An arginine projects from a helix of the Halobacteria ribonuclease VapC, a positive charge set between two glutamates. The site around it takes in neighbouring helices, loops and a stretch of strand, and the binder directed against it is a helical minibinder of 88 residues.

Target sequence: MTFLDTSAIIQYLRGDDSVRAYIEGREPWLTSTMCVFEVINGRLGSGDTDIVGVRQDFAGVQALDLNESVAIEAARLQDELIDDGDRLATADLLIAATARSTGDELVVADGDFETDALEAVMQVTNLRT

Starting binder sequence: MDKLEIAEFIMEQYLETAEDPSELEEEIAEKLERVIEIGKEKVERGEDLVLADFLLNEAILGFGFLKNARSESHLENARRAAERLLSQ

Folding the sequences together gives this model.
Amino acid sequence: MTFLDTSAIIQYLRGDDSVRAYIEGREPWLTSTMCVFEVINGRLGSGDTDIVGVRQDFAGVQALDLNESVAIEAARLQDELIDDGDRLATADLLIAATARSTGDELVVADGDFETDALEAVMQVTNLRT
Amino acid sequence: MDKLEIAEFIMEQYLETAEDPSELEEEIAEKLERVIEIGKEKVERGEDLVLADFLLNEAILGFGFLKNARSESHLENARRAAERLLSQ
């Protein structure tokens, strides 16, 4: 089971061989509803974009809800990060909290994603290190 | 995989890999198993599908919660949350 952030989904859709090789055989593929919006947001611009069609391009990725349970987990995660002298911005925090609520790794594919603090409190794999 | 299949997968993964669960952790897991069974029954009958989706999503998050190290106060809050799911 693998939790994909926005960058991982984007690279998968672009046919990136390293991302595809890593996540194939690590099903089910999960994400946050926040990540679903962020992937779709990258395809906007016409005012009449086929939103549901964009979502179907990654239908194999199941989204978990942004609900009160995720908000509470995000508060726990931020409290732990603050104790370590760190802090995440709200969007990244909610995504990380959703991933940590699965008990499996958060997979990212973003060369600018670097947080030693997050790696201290959950499993994170960055395919662009 | 749909949410029912994911909920069953994470439950089985937790039950197979849990190391020396406390009585409180066992209580939470038992309640979440019942939540999954309720959600599954609704999906199979095609009834209350919005509630079924909510229950299955909460069970996924609940078993994920148990896979991480938790304080006793966080476990007690989780036990109460699981109890509320069963009381609907």

Each round mutates the running best and is compared with it. All structures and all shifts in binding described here come from computation, not from experiment.

## Round 1: D53Y/H74T

The double mutation D53Y/H74T is expected to hurt. In the starting binder, Asp53 of helix 3 lies near the like-charged target Asp65, and His74 of helix 4 rests against that arginine, target Arg76. The variant cannot be placed reliably on the target, so contacts do not explain the result, and the starting design is retained.

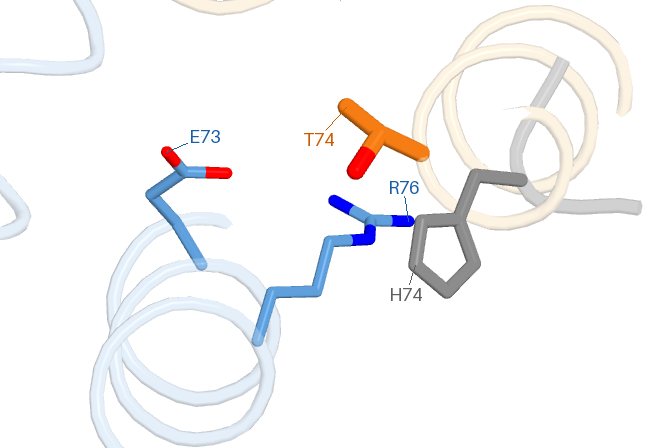
H74T near target Glu73 and Arg76, with the variant overlaid on the earlier pose, the old side chain gray, the new one orange and target residues blue. Here and below, any dashes link polar atoms that lie close in one sampled model; some don't hold up in repeat predictions, and the text doesn't count them.

## Round 2: H74D/N77F

With H74D/N77F, both in helix 4, predicted affinity rises sharply. Asp74 forms a salt bridge with target Arg76, which histidine only leaned against. Asn77 had no consistent partner, whereas Phe77 lies across target Glu68, Ser69 and Ile72. Charge pairing and added nonpolar contact may both contribute, and the pair is carried forward.

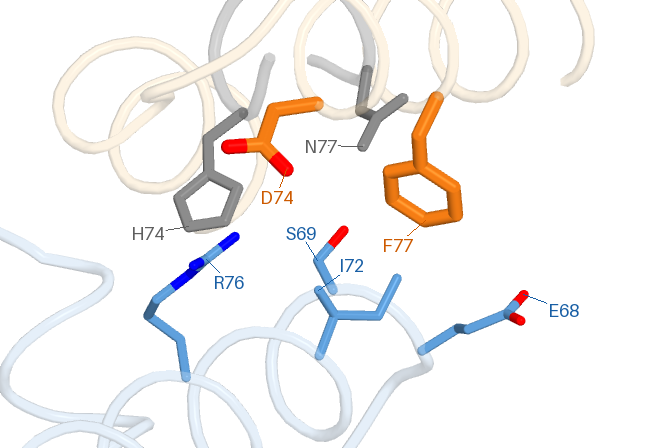
N77F and H74D with target Glu68, Ser69, Ile72 and Arg76.

## Round 3: K3Q

The modelled interface deteriorates under K3Q, in helix 1. Lys3 donates a hydrogen bond to the backbone of target Ala63, while glutamine merely grazes target Gln62, Ala63 and Leu64. Losing that bond is a plausible cause, and lysine stays.

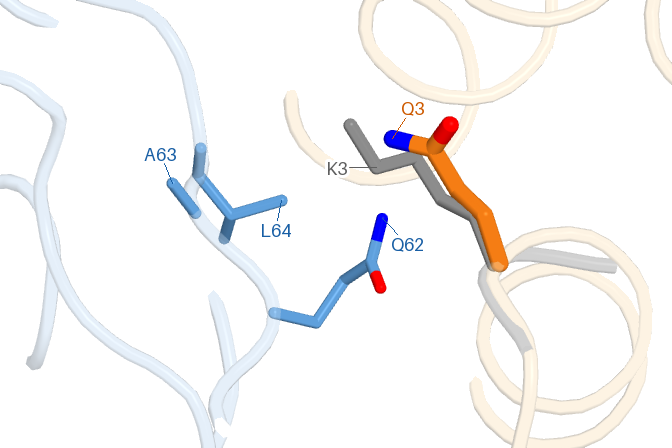
K3Q beside target Gln62, Ala63 and Leu64.

## Round 4: D2G

D2G, at the start of helix 1, is expected to help and joins the running best. Neither residue keeps contact with the target, so the effect is presumably indirect. Elsewhere, binder Ile10 regains contact with target Thr102, and binder Lys67 pairs with target Asp104.

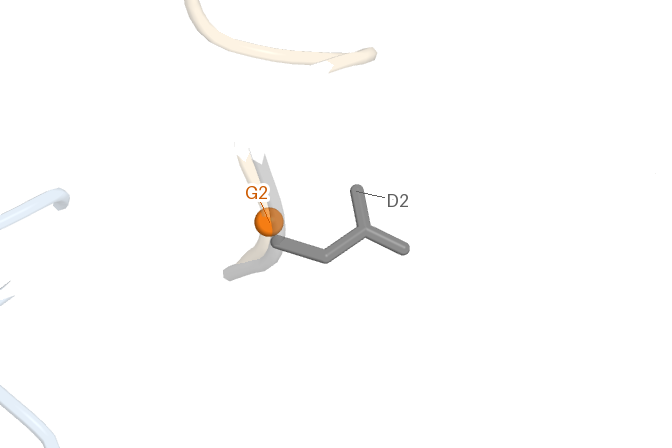
D2G, with no target residue near enough to draw.

## Round 5: E58L/R70E

Predicted affinity falls steeply with E58L/R70E. In helix 3, Leu58 still touches target Asn67 but cannot make glutamate's hydrogen bond to it. In the following loop, Arg70 pairs with target Glu80 while close to target Arg76 and Arg100; Glu70 pairs with Arg76 but faces Glu80, exchanging one repulsion for another. The two effects cannot be separated, and neither mutation is kept.

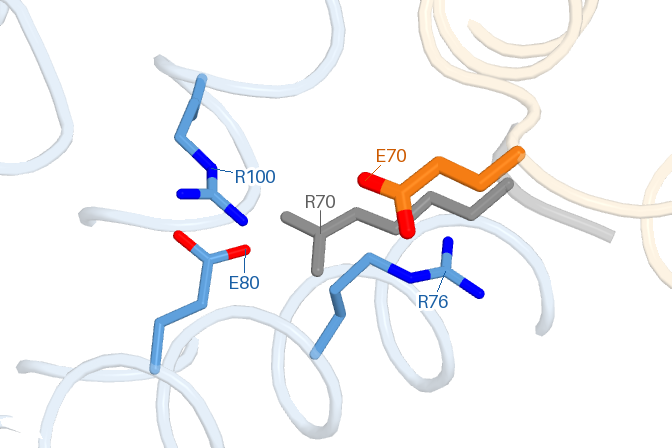
R70E among target Arg76, Glu80 and Arg100.

## Round 6: K3E/D74N

K3E/D74N is expected to hurt considerably and is set aside. Glu3 hydrogen-bonds to target Gln62 instead of the Ala63 backbone, and Asn74 reduces the salt bridge with target Arg76 to a hydrogen bond. Either change could be costly.

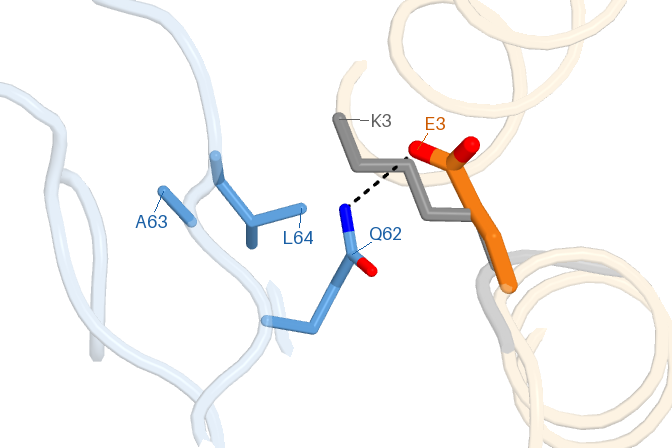
K3E next to target Gln62, Ala63 and Leu64.

## Round 7: I10K/F65E

Under I10K/F65E the modelled interface deteriorates badly. Ile10 of helix 1 sits against target Met1 and Thr102; lysine instead bonds to the Thr102 backbone and pairs with target Asp104, which binder Lys67 relinquishes. Phe65 of helix 3 covers target Ser69 and Ile72, whereas glutamate scarcely reaches the surface. The new polar contacts apparently cannot repay the lost packing, and both hydrophobic residues remain.

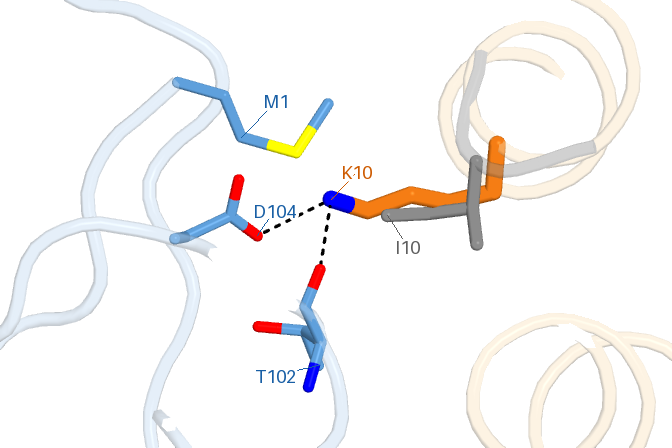
I10K with target Met1, Thr102 and Asp104.

## Round 8: N57I

N57I, in helix 3, brings a large fall in predicted affinity and is dropped. Asn57 lies against target Asp65 and hydrogen-bonds to its backbone, which an isoleucine side chain cannot do. That bond may be an anchor, although the variant yields no dependable pose to inspect.

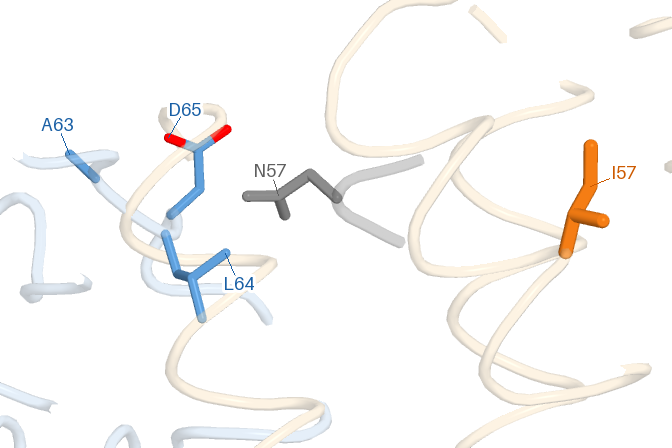
N57I overlaid on the earlier pose, near target Ala63, Leu64 and Asp65.

## Round 9: F9I

The modelled interface improves with F9I, in helix 1. Phe9 contacts only target Met1, while Ile9 meets both Met1 and Pro28. Binder Glu5 also replaces the binder's own Met1 against Pro28. The smaller, branched side chain seems to fit this nonpolar patch better, and it enters the running best.

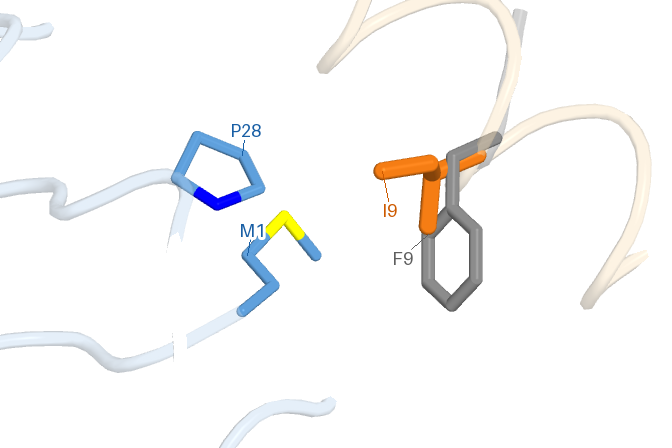
F9I against target Met1 and Pro28.

## Round 10: G64S

G64S, in helix 3, is expected to hurt severely. Gly64 just brushes target Ser101, whereas serine presses against it and bonds to its backbone. Meanwhile binder Asn68 loses its hydrogen bond and packing with target Glu73. Even a small side chain may disturb so close an approach, and glycine is kept.

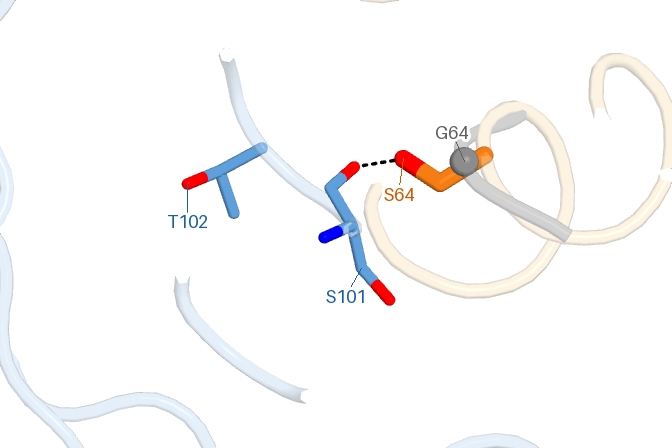
G64S beside target Ser101 and Thr102.

## Round 11: K67Y/N68Y

Predicted affinity falls with K67Y/N68Y, at the end of helix 3. Lys67 by now only skims target Arg100, and Tyr67 finds no lasting partner. Asn68 hydrogen-bonds to target Glu73 and the Arg100 backbone, while Tyr68 simply leans on Arg100. The lost bonds offer an explanation, though neither mutation is tested alone, and both are discarded.

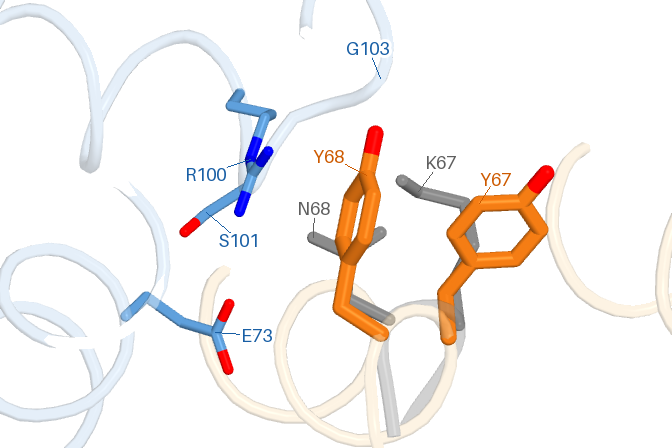
N68Y and K67Y with target Glu73, Arg100, Ser101 and Gly103.

## Round 12: F77K

F77K makes the modelled interface deteriorate markedly. Lysine still touches target Glu68 and Ile72, even forming a salt bridge with the former, but gives up Ser69. Binder Asn68 also loses its bond to the target Arg100 backbone. This helix face appears to prefer a broad ring to a complementary charge, so Phe77 stays.

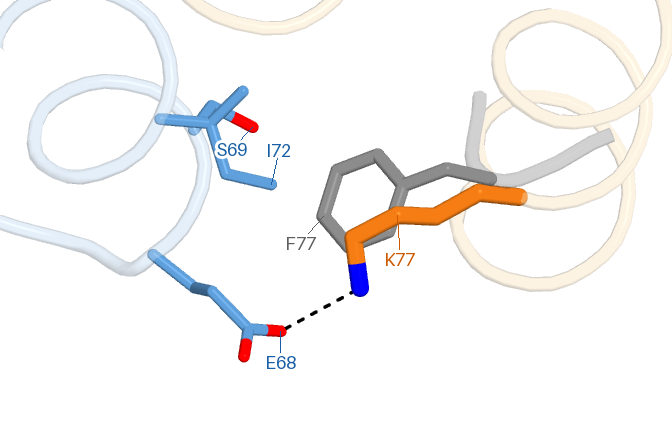
F77K over target Glu68, Ser69 and Ile72.

## Round 13: K3R/D74N

The pair K3R/D74N is expected to hurt and is not adopted. Arg3 preserves the bond to the target Ala63 backbone and adds a salt bridge with target Asp65. Asn74 again offers target Arg76 only a hydrogen bond, and binder Phe77 leaves target Ser69. Both variants containing D74N lose ground, suggesting that the charge matters, though neither isolates it.

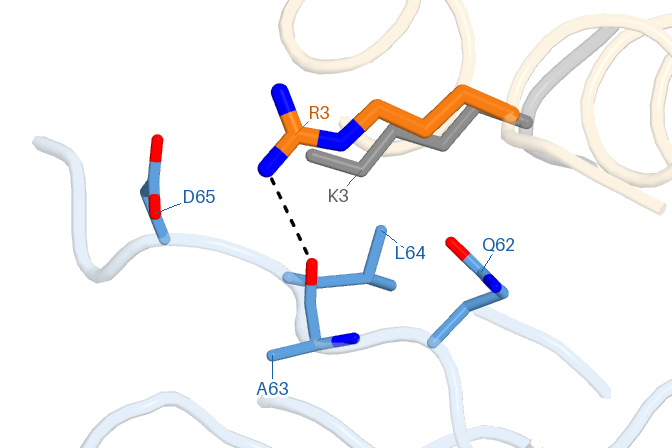
K3R alongside target Gln62, Ala63, Leu64 and Asp65.

## Round 14: E58T

With E58T, predicted affinity falls. Glu58 lies against target Asn67 and hydrogen-bonds to it, but threonine makes only glancing contact, probably because it is too short. Glutamate is retained.

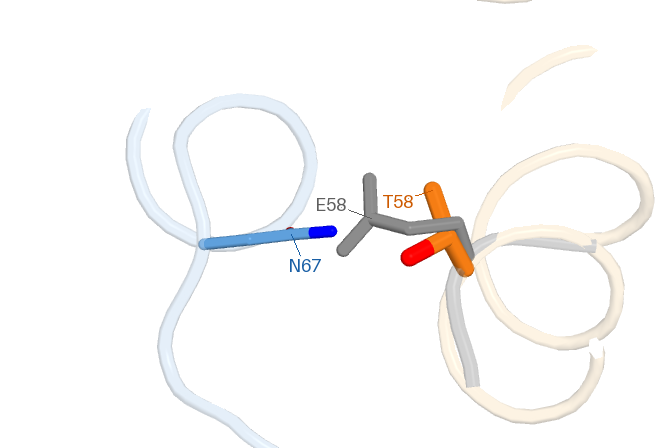
E58T near target Asn67.

## Round 15: K3Y

K3Y leaves predicted affinity essentially unchanged. Tyrosine keeps the hydrogen bond to the target Ala63 backbone and also rests on that residue. Set beside K3Q, this suggests that reaching the target matters more here than positive charge. The running best keeps Lys3.

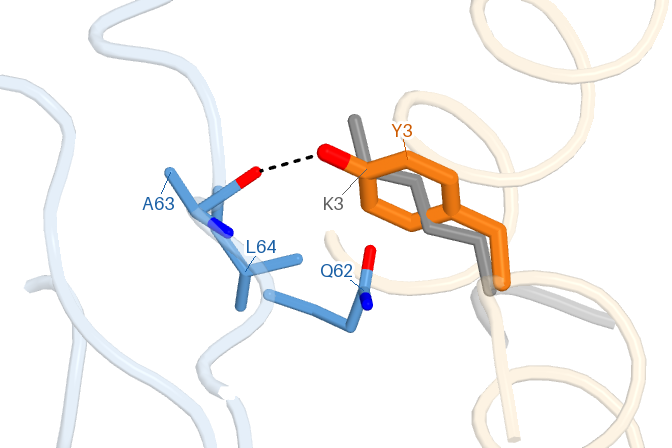
K3Y with target Gln62, Ala63 and Leu64.

## Round 16: E5K

E5K, in helix 1, is expected to make little difference and is not carried forward. Glu5 rests on target Pro28, which lysine hardly meets. Tolerance of a charge reversal implies a peripheral position.

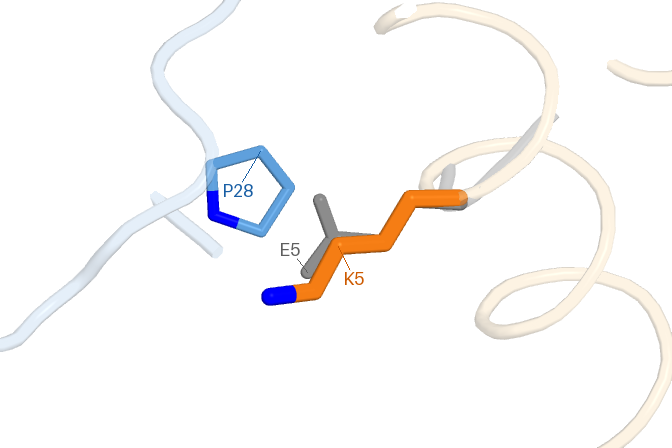
E5K next to target Pro28.

## Round 17: I60M

The modelled interface deteriorates greatly with I60M, in helix 3. Both side chains contact target Leu64, so the local contacts do not explain the loss. Elsewhere, binder Met1 displaces Glu5 at target Pro28, and binder Asn68 loses packing against target Glu73. Isoleucine, whose branched shape may seat the helix better, stays.

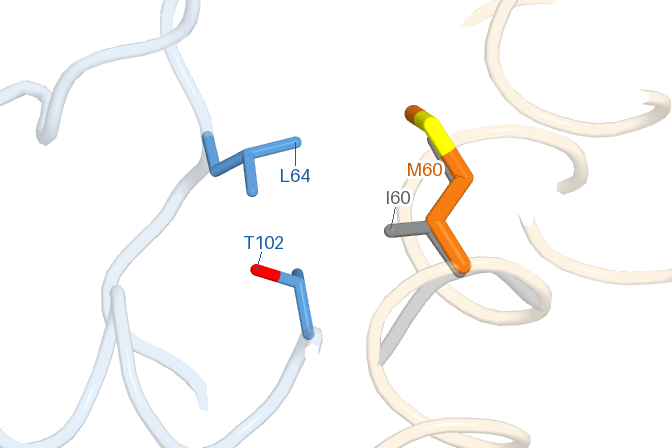
I60M near target Leu64 and Thr102.

## Round 18: L61F

Predicted affinity holds about level with L61F, in helix 3. Leu61 touches target Val70, and phenylalanine extends to target Leu64, Asn67, Thr98 and Ser101 as well. However, binder Lys3 trades its bond to target Ala63 for a salt bridge with Asp65, and binder Phe77 slips off target Ser69. Gains and losses may cancel, and leucine remains.

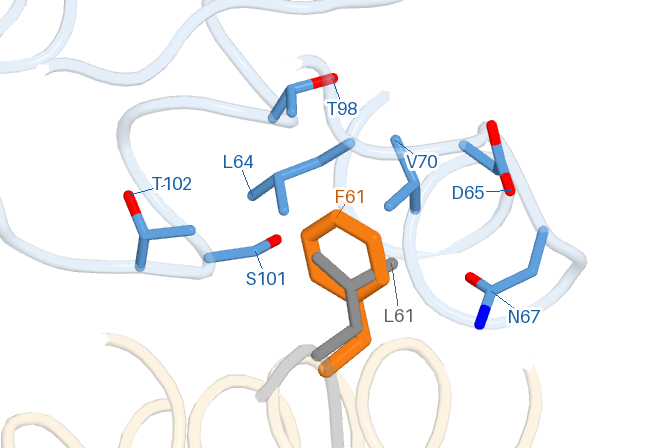
L61F among target Leu64, Asp65, Asn67, Val70, Thr98, Ser101 and Thr102.

## What the predictions favor

The best design overall carries D2G/F9I/H74D/N77F. Its predicted affinity is far above that of the start, and its interface is modelled with confidence.

Final binder sequence: MGKLEIAEIIMEQYLETAEDPSELEEEIAEKLERVIEIGKEKVERGEDLVLADFLLNEAILGFGFLKNARSESDLEFARRAAERLLSQ

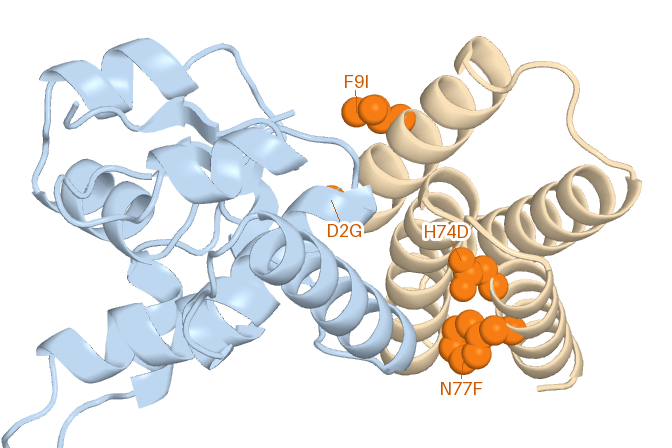
The whole final complex, with the target pale blue, the binder pale orange and side chains that differ from the start as orange spheres.

Along the target helix bearing Arg76, the predictions favor an acidic residue at binder position 74 to pair with the arginine, and an aromatic ring at 77 that joins binder Phe65 over target Ser69 and Ile72. The patch around target Met1 and Pro28 suits branched hydrophobic side chains, supplied by binder Ile6, Ile9 and Ile10. Glycine is favored at position 2, apparently indirectly.

Binder helix 3 carries the centre of the interface, with isoleucine at 60, leucine or phenylalanine at 61 and glycine at 64. Around these, the models favor hydrogen bonds from binder Asn57 to the target Asp65 backbone, from Glu58 to target Asn67, and from Asn68 to target Glu73 and the Arg100 backbone. Lysine or tyrosine at position 3 reaches the target Ala63 backbone.

The predictions argue against removing these polar groups, adding a side chain at 64, placing methionine at 60, or exchanging hydrophobic contacts for charged ones, even where a new salt bridge results.